The binder covered a mostly helical surface of a thiamine-binding protein domain-containing protein from the PVC group of bacteria. Two neighboring helices offered a few hydrophobic side chains among many polar and charged ones.

Target sequence: MIIQAEVSFYPLRTEAVGIEVNRFLTSLRQSGLQVQTGSMSSRITGELAEVFAALTDAFSEVAVHSEGVLVVKASNACPPAGD

Starting antibody Fv: VH: QVQLQESGPGLVKPSETLSLTCTVSGGSISRGAYYWGWIRQPPGKGLEWIGSINKRRNTKYNPSLKSRVTISVDTSKNQFSLKMNSMTAADTAVYYCARMEEWLNLDTDGPLGSTIDYWGQGTLVTVSS VL: QSALTQPPSVSGAPGQRVAISCTGSSANIGAGNYVHWYQQLPRTAPKLLIYGNSVRSSGVPDRFSGSQSGTSASLVITGLQPEDEADYFCQSYDSSLKADVFGTGTKVTVL

Predicted complex (target, then binder):
Amino acid sequence: MIIQAEVSFYPLRTEAVGIEVNRFLTSLRQSGLQVQTGSMSSRITGELAEVFAALTDAFSEVAVHSEGVLVVKASNACPPAGD
Amino acid sequence: QVQLQESGPGLVKPSETLSLTCTVSGGSISRGAYYWGWIRQPPGKGLEWIGSINKRRNTKYNPSLKSRVTISVDTSKNQFSLKMNSMTAADTAVYYCARMEEWLNLDTDGPLGSTIDYWGQGTLVTVSS
Amino acid sequence: QSALTQPPSVSGAPGQRVAISCTGSSANIGAGNYVHWYQQLPRTAPKLLIYGNSVRSSGVPDRFSGSQSGTSASLVITGLQPEDEADYFCQSYDSSLKADVFGTGTKVTVL
């Protein structure tokens, strides 16, 4: 099942906000999924399980270094499958 | 807590191939977005980055060494390895395996380098002449 | 020949402040690439001290601080202690060499 997810990560109680956002987004981009980064959020498209595995990995990596809030809006109402 | 341990021969003859393996414990190579790599330090001297690999087998090599270096990963054994061909006395060094975090320029996806957050204990490799 | 140059040694008495420079170029620190610092105690592996120019790694005392300006970076140790006697290396990515590079290393001696 293909989904789209809009995600935002907000580091808390750290002066290294830019570093932690970079860590999160870099991890997402290494997942092999299609990731588009906007000014306020990132959009990920892929199989449901793969998208959430990528988010789990990215959040787990930043959670070692800081507290944070991850906001995920996920939808299966994506564009129809091509072919 | 992640731990890294190098294994392999401590003595290599000139022109032969070095083969080292790093065993990871307390964490999994198949999880997260880390690179796993190799750094060396000639006795009494500085550090040189050799290269790294991630769980998807994407590799990065120091261009000065790339022609004779191969890094591989075996996620089922939680290990990664270094092969370095054509060893010379100049390659005598302590070899460290390492876990690395990559940094990217978010606008270009260009590299900003990596940070080594876990190091192995190191293994001395002497190239005899 | 090194892309990142450090003084070979610095020294200070206990309680004093020492600073270690890391001089780079427009291809590394000057390109906006992060600077990381490692402490290497005698006969041990290096340990991450500072990353992302100024962020202390977990467990690193606040008497260690890092900064970056222009093509150079600095590691400052305040309240110098005997256990700080070690070698210190900076690291950054070099865009022209297409590699992570380490500084020449600085031995800190506590008098």

All structures and outcomes were computed by prediction, and none was confirmed by experiment. Numbering runs sequentially along each chain, without an antibody numbering scheme. Binder residues are labeled heavy-chain or light-chain, and unlabeled residues are the target's. Each mutant was made from, and compared with, the best design so far, called the baseline.

## Mutant 1

Heavy-chain A33S added a hydroxyl to a CDR-H1 alanine that lay against the target's S27 and Q30. Once it was introduced, the antibody became a tighter predicted binder, and the mutant became the baseline. The serine hydrogen-bonded to S27 and E61, and its backbone also bonded to E61. A small polar group probably suited this spot because it could link the two helices.

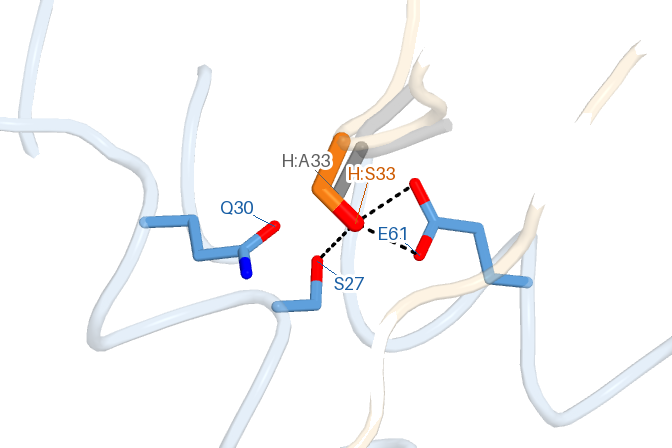
Heavy-chain A33S with target S27, Q30 and E61; in the close-ups, old side chains are gray, new ones orange and target residues blue. In every panel, a dashed line is a polar contact in that particular model; the description keeps to bonds found in a majority of the models.

## Mutant 2

Heavy-chain S33T+L106W+D109N was combined with light-chain G52I. Besides the new serine, this replaced a CDR-H3 leucine resting on N22, L25 and R29, an aspartate salt-bridged to R29, and a CDR-L2 glycine grazing I19. The predicted outcome was a strongly destabilized complex. The isoleucine met I19, but the threonine lacked serine's hydrogen bonds, the tryptophan shifted from R29 toward G18 and V21, and the asparagine reduced the salt bridge to a hydrogen bond. Any of these losses could have contributed.

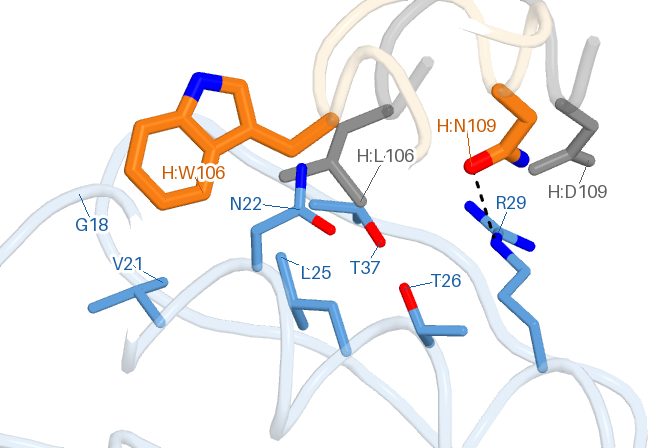
Heavy-chain L106W+D109N with target G18, V21, N22, L25, T26, R29 and T37.

## Mutant 3

Heavy-chain R56K+G110E+T115S came with light-chain S57Q. Only the CDR-H2 arginine had steadily touched the target, leaning on S31 and hydrogen-bonding to its backbone. Introduced into the baseline, the set produced a predicted gain in binding, and all four were carried forward. The lysine kept the hydrogen bond, the glutamine brushed H65, and heavy-chain L104 gained a backbone bond to T26. The other two stayed clear of the target, and no single cause could be identified.

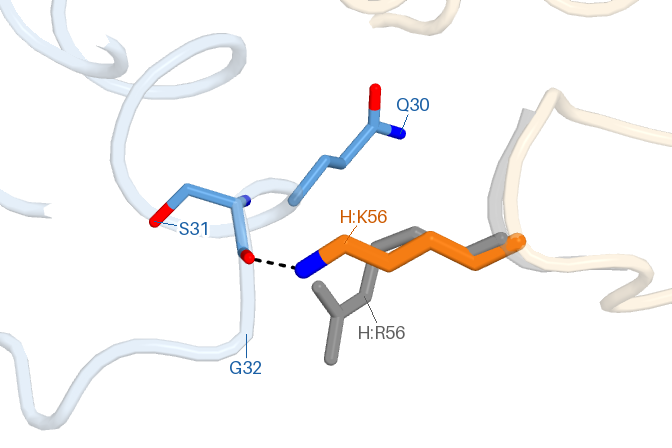
Heavy-chain R56K with target Q30, S31 and G32.

## Mutant 4

Heavy-chain Y35N replaced a CDR-H1 tyrosine that only skimmed Q30. Applied to the baseline, it was predicted to be roughly binding-neutral and was not kept. The asparagine made no lasting contact, suggesting that the ring had contributed little.

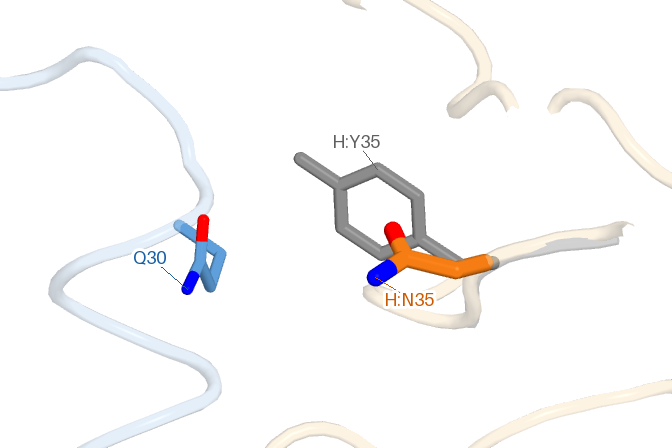
Heavy-chain Y35N with target Q30.

## Mutant 5

Heavy-chain S33F+Y34F+L104H was paired with light-chain G52V. The serine had bridged S27 and E61, the tyrosine had lain against E61, and the glycine had grazed I19. The CDR-H3 leucine had covered T26 and R29, with backbone bonds to N22 and T26. The model suggested that affinity was left far lower than before. Heavy-chain F33 spread toward S31 and D57 without hydrogen bonding, and the histidine lost R29 and the T26 bond. The valine reached I19, but light-chain Y34 and Y51 came off it, so added bulk may have displaced useful contacts.

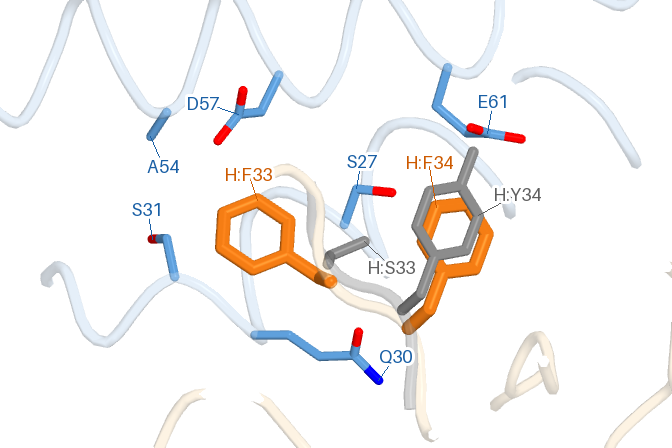
Heavy-chain S33F+Y34F with target S27, Q30, S31, D57 and E61.

## Mutant 6

Heavy-chain L104A+L106H replaced both leucines covering the stretch from N22 to R29. Predicted binding deteriorated. The alanine kept only the backbone bond to N22, while the histidine hydrogen-bonded to N22, T26 and R29. Heavy-chain R31 also lost its salt bridge to D57. The new polar bonds apparently did not make up for what was lost, perhaps because such groups must shed water to form them.

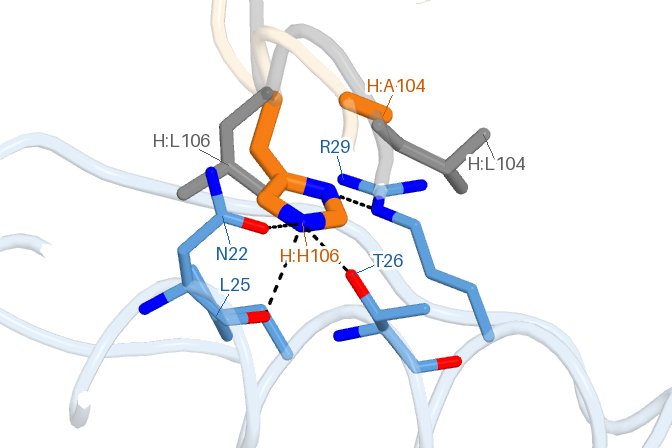
Heavy-chain L104A+L106H with target N22, L25, T26 and R29.

## Mutant 7

Heavy-chain E102Q and light-chain D100N each neutralized an acid. The CDR-H3 glutamate had rested against Q30, while the CDR-L3 aspartate had no persistent contact. With both introduced, the antibody became a tighter predicted binder, giving a new baseline. The glutamine still lay against Q30 and the asparagine stayed away, so contacts did not explain the gain. Less negative charge may have helped against a surface bearing E20, D57 and E61.

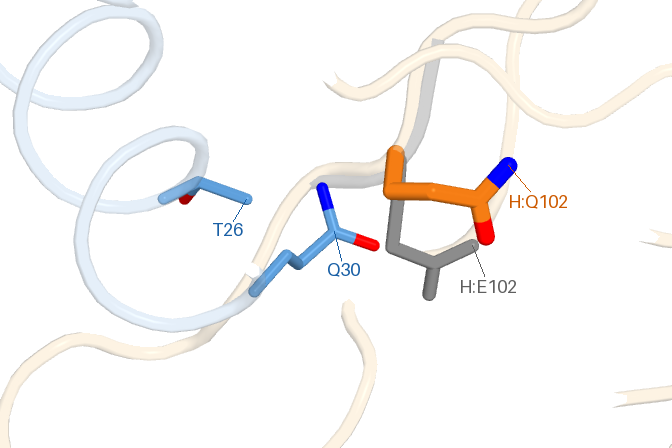
Heavy-chain E102Q with target T26 and Q30.

## Mutant 8

Heavy-chain K56H exchanged the lysine bonded to the backbone of S31. The complex was predicted to be about as stable as before, and the baseline stayed. Histidine made the same bond, as arginine had, so this position probably accepted several hydrogen-bond donors.

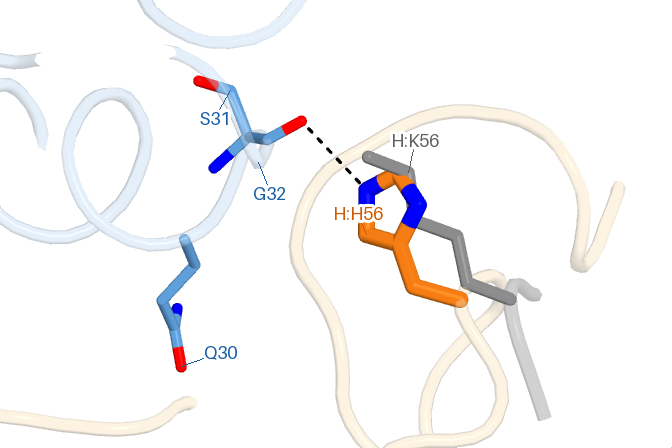
Heavy-chain K56H with target Q30, S31 and G32.

## Mutant 9

Heavy-chain Y34H+Y35N+W103Q+L104Y altered the tyrosines beside E61 and Q30, the leucine over T26 and R29, and a CDR-H3 tryptophan spanning I19, N22 and R23. Introduced into the baseline, they produced a large predicted loss in binding. The histidine still met E61, but the glutamine hardly reached N22, and the new tyrosine traded R29 for Q30. Heavy-chain Y35N alone had been neutral earlier, making the loss of the tryptophan's broad surface and the leucine's fit likelier causes.

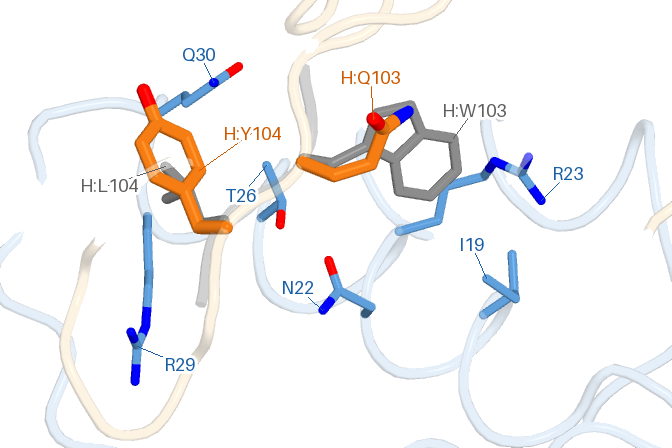
Heavy-chain W103Q+L104Y with target I19, N22, R23, T26, R29 and Q30.

## Mutant 10

Heavy-chain S33A+K60Y+Q102E+L104F changed the serine bonded to S27 and E61, a noncontacting CDR-H2 lysine, the glutamine on Q30 and the leucine on T26 and R29. Applied to the baseline, the combination was predicted to strongly disfavor binding. The alanine gave up the hydroxyl's bonds, the glutamate only skimmed T26 and Q30, and the phenylalanine lost the backbone bond to T26. Reversing two previously retained substitutions probably accounted for part of the drop.

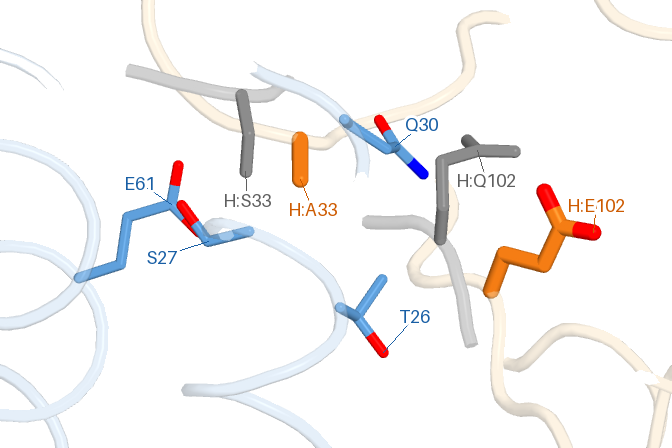
Heavy-chain S33A+Q102E with target T26, S27, Q30 and E61.

## Mutant 11

Light-chain Y51F removed the hydroxyl from a framework tyrosine that lay against I19 and R23 and hydrogen-bonded to R23. The model suggested that affinity ended up lower than before. Phenylalanine kept I19 but lost R23 altogether. As a lone substitution, it gave good evidence that the hydroxyl helped hold the arginine.

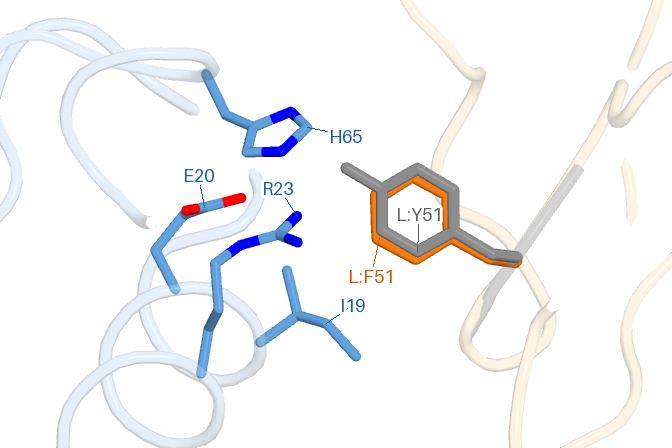
Light-chain Y51F with target I19, E20, R23 and H65.

## Mutant 12

Heavy-chain E101G+W103Q replaced a CDR-H3 glutamate salt-bridged to R23 and the tryptophan over I19, N22 and R23. Predicted binding deteriorated sharply. The glycine made no stable contact, and the glutamine hydrogen-bonded to N22 and the backbone of I19. Farther away, heavy-chain K55 lost its salt bridge to D57. Removing two partners of R23 together likely cost more than the new bonds returned.

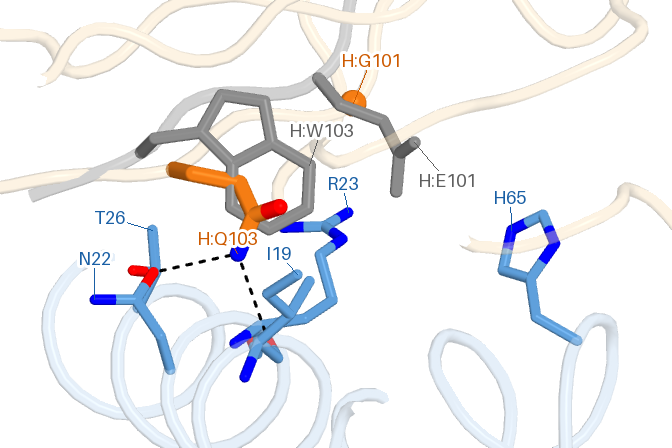
Heavy-chain E101G+W103Q with target I19, N22, R23, T26 and H65.

## Mutant 13

Heavy-chain S33Y+W103H enlarged the serine between S27 and E61 and shrank the tryptophan covering I19, N22 and R23. Once both were in place, the antibody became a much weaker predicted binder. The tyrosine lay across S27, Q30, S31 and D57 without serine's hydrogen bonds, and the histidine only brushed N22 and T26. One ring was probably too large for its site and the other too small.

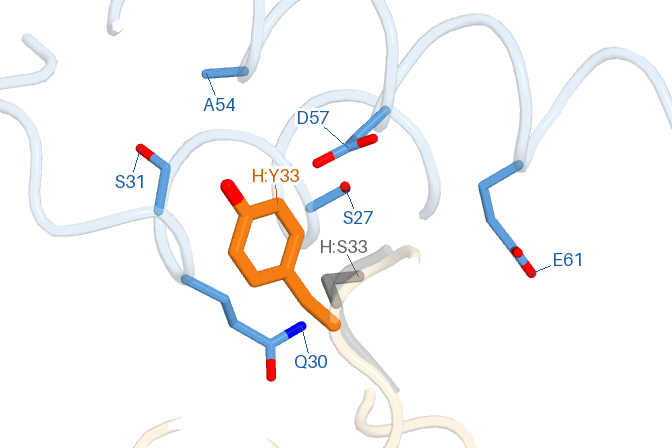
Heavy-chain S33Y with target S27, Q30, S31, D57 and E61.

## Mutant 14

Heavy-chain G32E+L106K put charges in place of a CDR-H1 glycine, whose backbone bonded to D57, and the leucine on N22, L25 and R29. The computed outcome was a greatly destabilized complex. The glutamate lost the target, and neighboring heavy-chain S33 lost two hydrogen bonds. The lysine kept L25 and bonded through its backbone to R29 and T37, but left N22. Each new charge was placed near a like one, D57 or R29, which may have hurt.

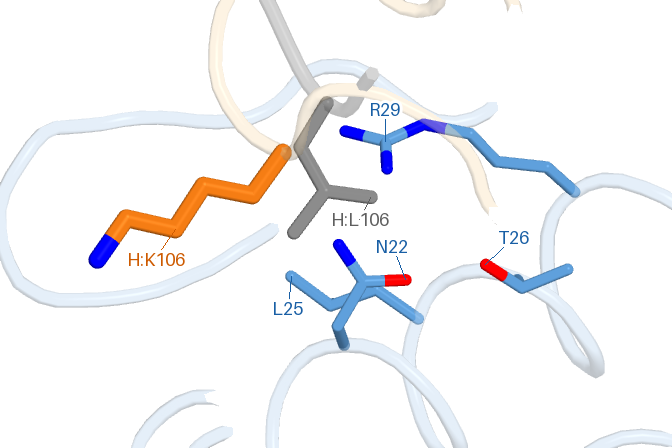
Heavy-chain L106K with target N22, L25, T26 and R29.

## Mutant 15

Heavy-chain S33R+K56S+Q102S was joined by light-chain G52V. The old residues had contacted S27 and E61, the S31 backbone, Q30 and, faintly, I19, respectively. Introduced into the baseline, the set produced a large loss in predicted binding. The arginine formed a salt bridge with E61 but no hydrogen bond with S27, and the shorter serines largely lost their partners. The valine again met I19 while both light-chain tyrosines left it. One new salt bridge apparently could not offset these losses.

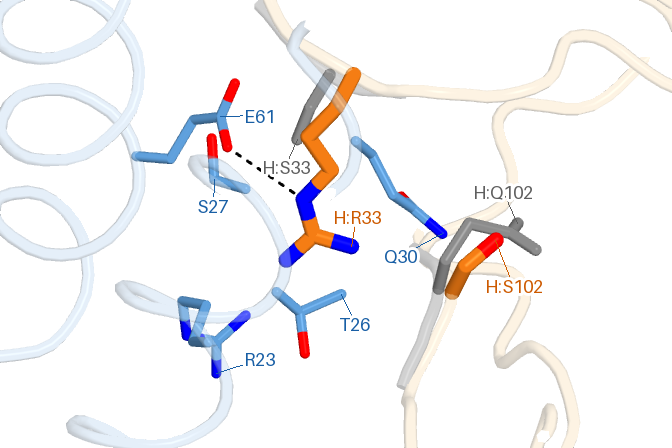
Heavy-chain S33R+Q102S with target R23, T26, S27, Q30 and E61.

## Mutant 16

Heavy-chain Q102E+L104Y replaced the glutamine against Q30 and the leucine over T26 and R29. Applied to the baseline, the pair strongly disfavored binding in the prediction. The glutamate made only glancing contacts, and the tyrosine lost R29 and the backbone bond to T26. Restored charge and a poorly fitting ring were both plausible causes.

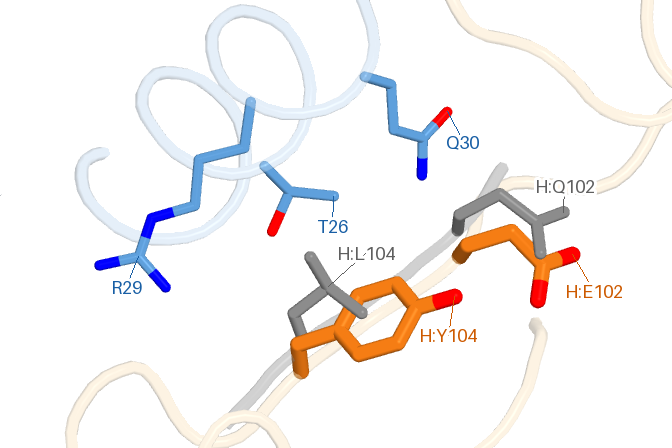
Heavy-chain Q102E+L104Y with target T26, R29 and Q30.

## Mutant 17

Heavy-chain S33N and light-chain Y34W enlarged the serine linking S27 to E61 and a CDR-L1 tyrosine resting on I19. The model suggested that they left affinity lower than before. The asparagine bonded to S27 but held E61 only through its backbone. The tryptophan added N22, while light-chain Y51 no longer lay against R23. Either larger side chain may have disturbed the fit.

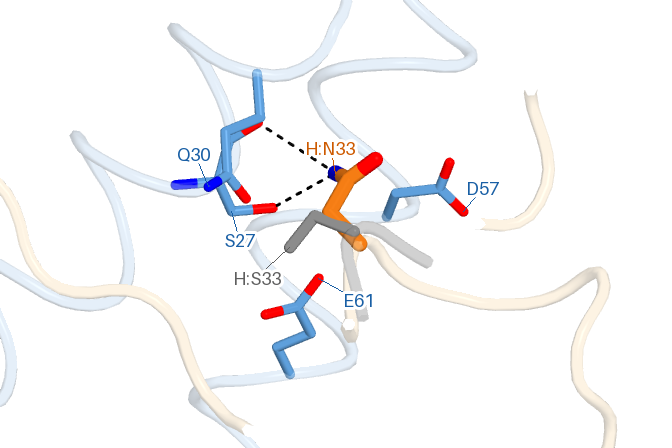
Heavy-chain S33N with target S27, Q30, D57 and E61.

## Mutant 18

Heavy-chain G32K+Q102Y+L104T came with light-chain Y51D. The old residues had engaged D57, Q30, T26 and R29, and I19 and R23, respectively. Predicted binding deteriorated greatly. The lysine and aspartate formed salt bridges with D57 and R23, but the aspartate left I19, the threonine left T26 and R29, and the new tyrosine made only light contact. Heavy-chain S33 also lost its bonds to E61. Matching charges seemed a poor exchange for close fit.

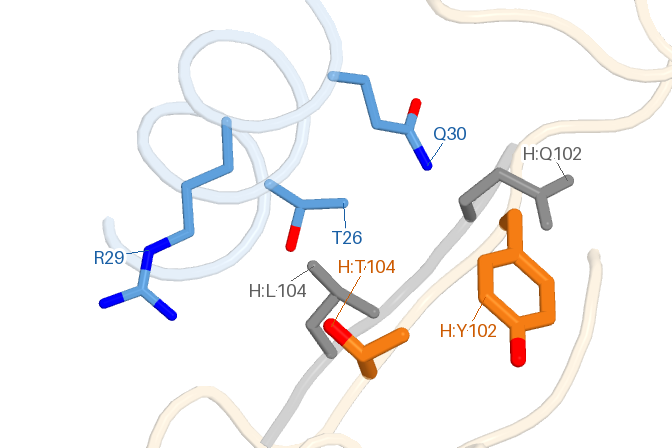
Heavy-chain Q102Y+L104T with target T26, R29 and Q30.

## What the target wants

The best design was mutant 7, carrying heavy-chain A33S+R56K+E102Q+G110E+T115S and light-chain S57Q+D100N. It was predicted to bind far better than the starting antibody, with a confidently modeled interface.

Final antibody Fv: VH: QVQLQESGPGLVKPSETLSLTCTVSGGSISRGSYYWGWIRQPPGKGLEWIGSINKKRNTKYNPSLKSRVTISVDTSKNQFSLKMNSMTAADTAVYYCARMEQWLNLDTDEPLGSSIDYWGQGTLVTVSS VL: QSALTQPPSVSGAPGQRVAISCTGSSANIGAGNYVHWYQQLPRTAPKLLIYGNSVRQSGVPDRFSGSQSGTSASLVITGLQPEDEADYFCQSYDSSLKANVFGTGTKVTVL

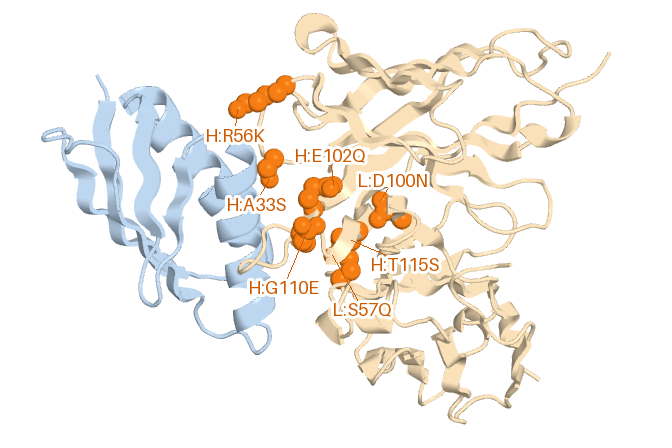
The final complex, with the target pale blue, the binder pale orange and side chains that differ from the start as orange spheres.

The predictions favored a small hydroxyl at heavy-chain position 33, linking the target's S27 and E61, and a hydroxyl-bearing ring at light-chain Y51, holding I19 and R23. These had the clearest support, from single substitutions.

Evidence elsewhere came mostly from combined substitutions. Along the helix from I19 to Q30, the predictions favored the broad ring of heavy-chain W103, the hydrophobic heavy-chain L104 and L106, and neutral heavy-chain Q102. The best design also paired heavy-chain E101 with R23, heavy-chain D109 with R29, and heavy-chain R31 and K55 with D57, while heavy-chain G32 offered D57 its backbone. Heavy-chain position 56 accepted lysine or histidine as a donor to S31, and heavy-chain position 35 tolerated losing its ring.

The predictions argued against anything larger than serine at heavy-chain position 33, charges at heavy-chain position 32, bulk at light-chain position 52, and replacing the CDR-H3 tryptophan or leucines. They did not favor extra hydrogen bonds or salt bridges gained at the expense of existing close contacts.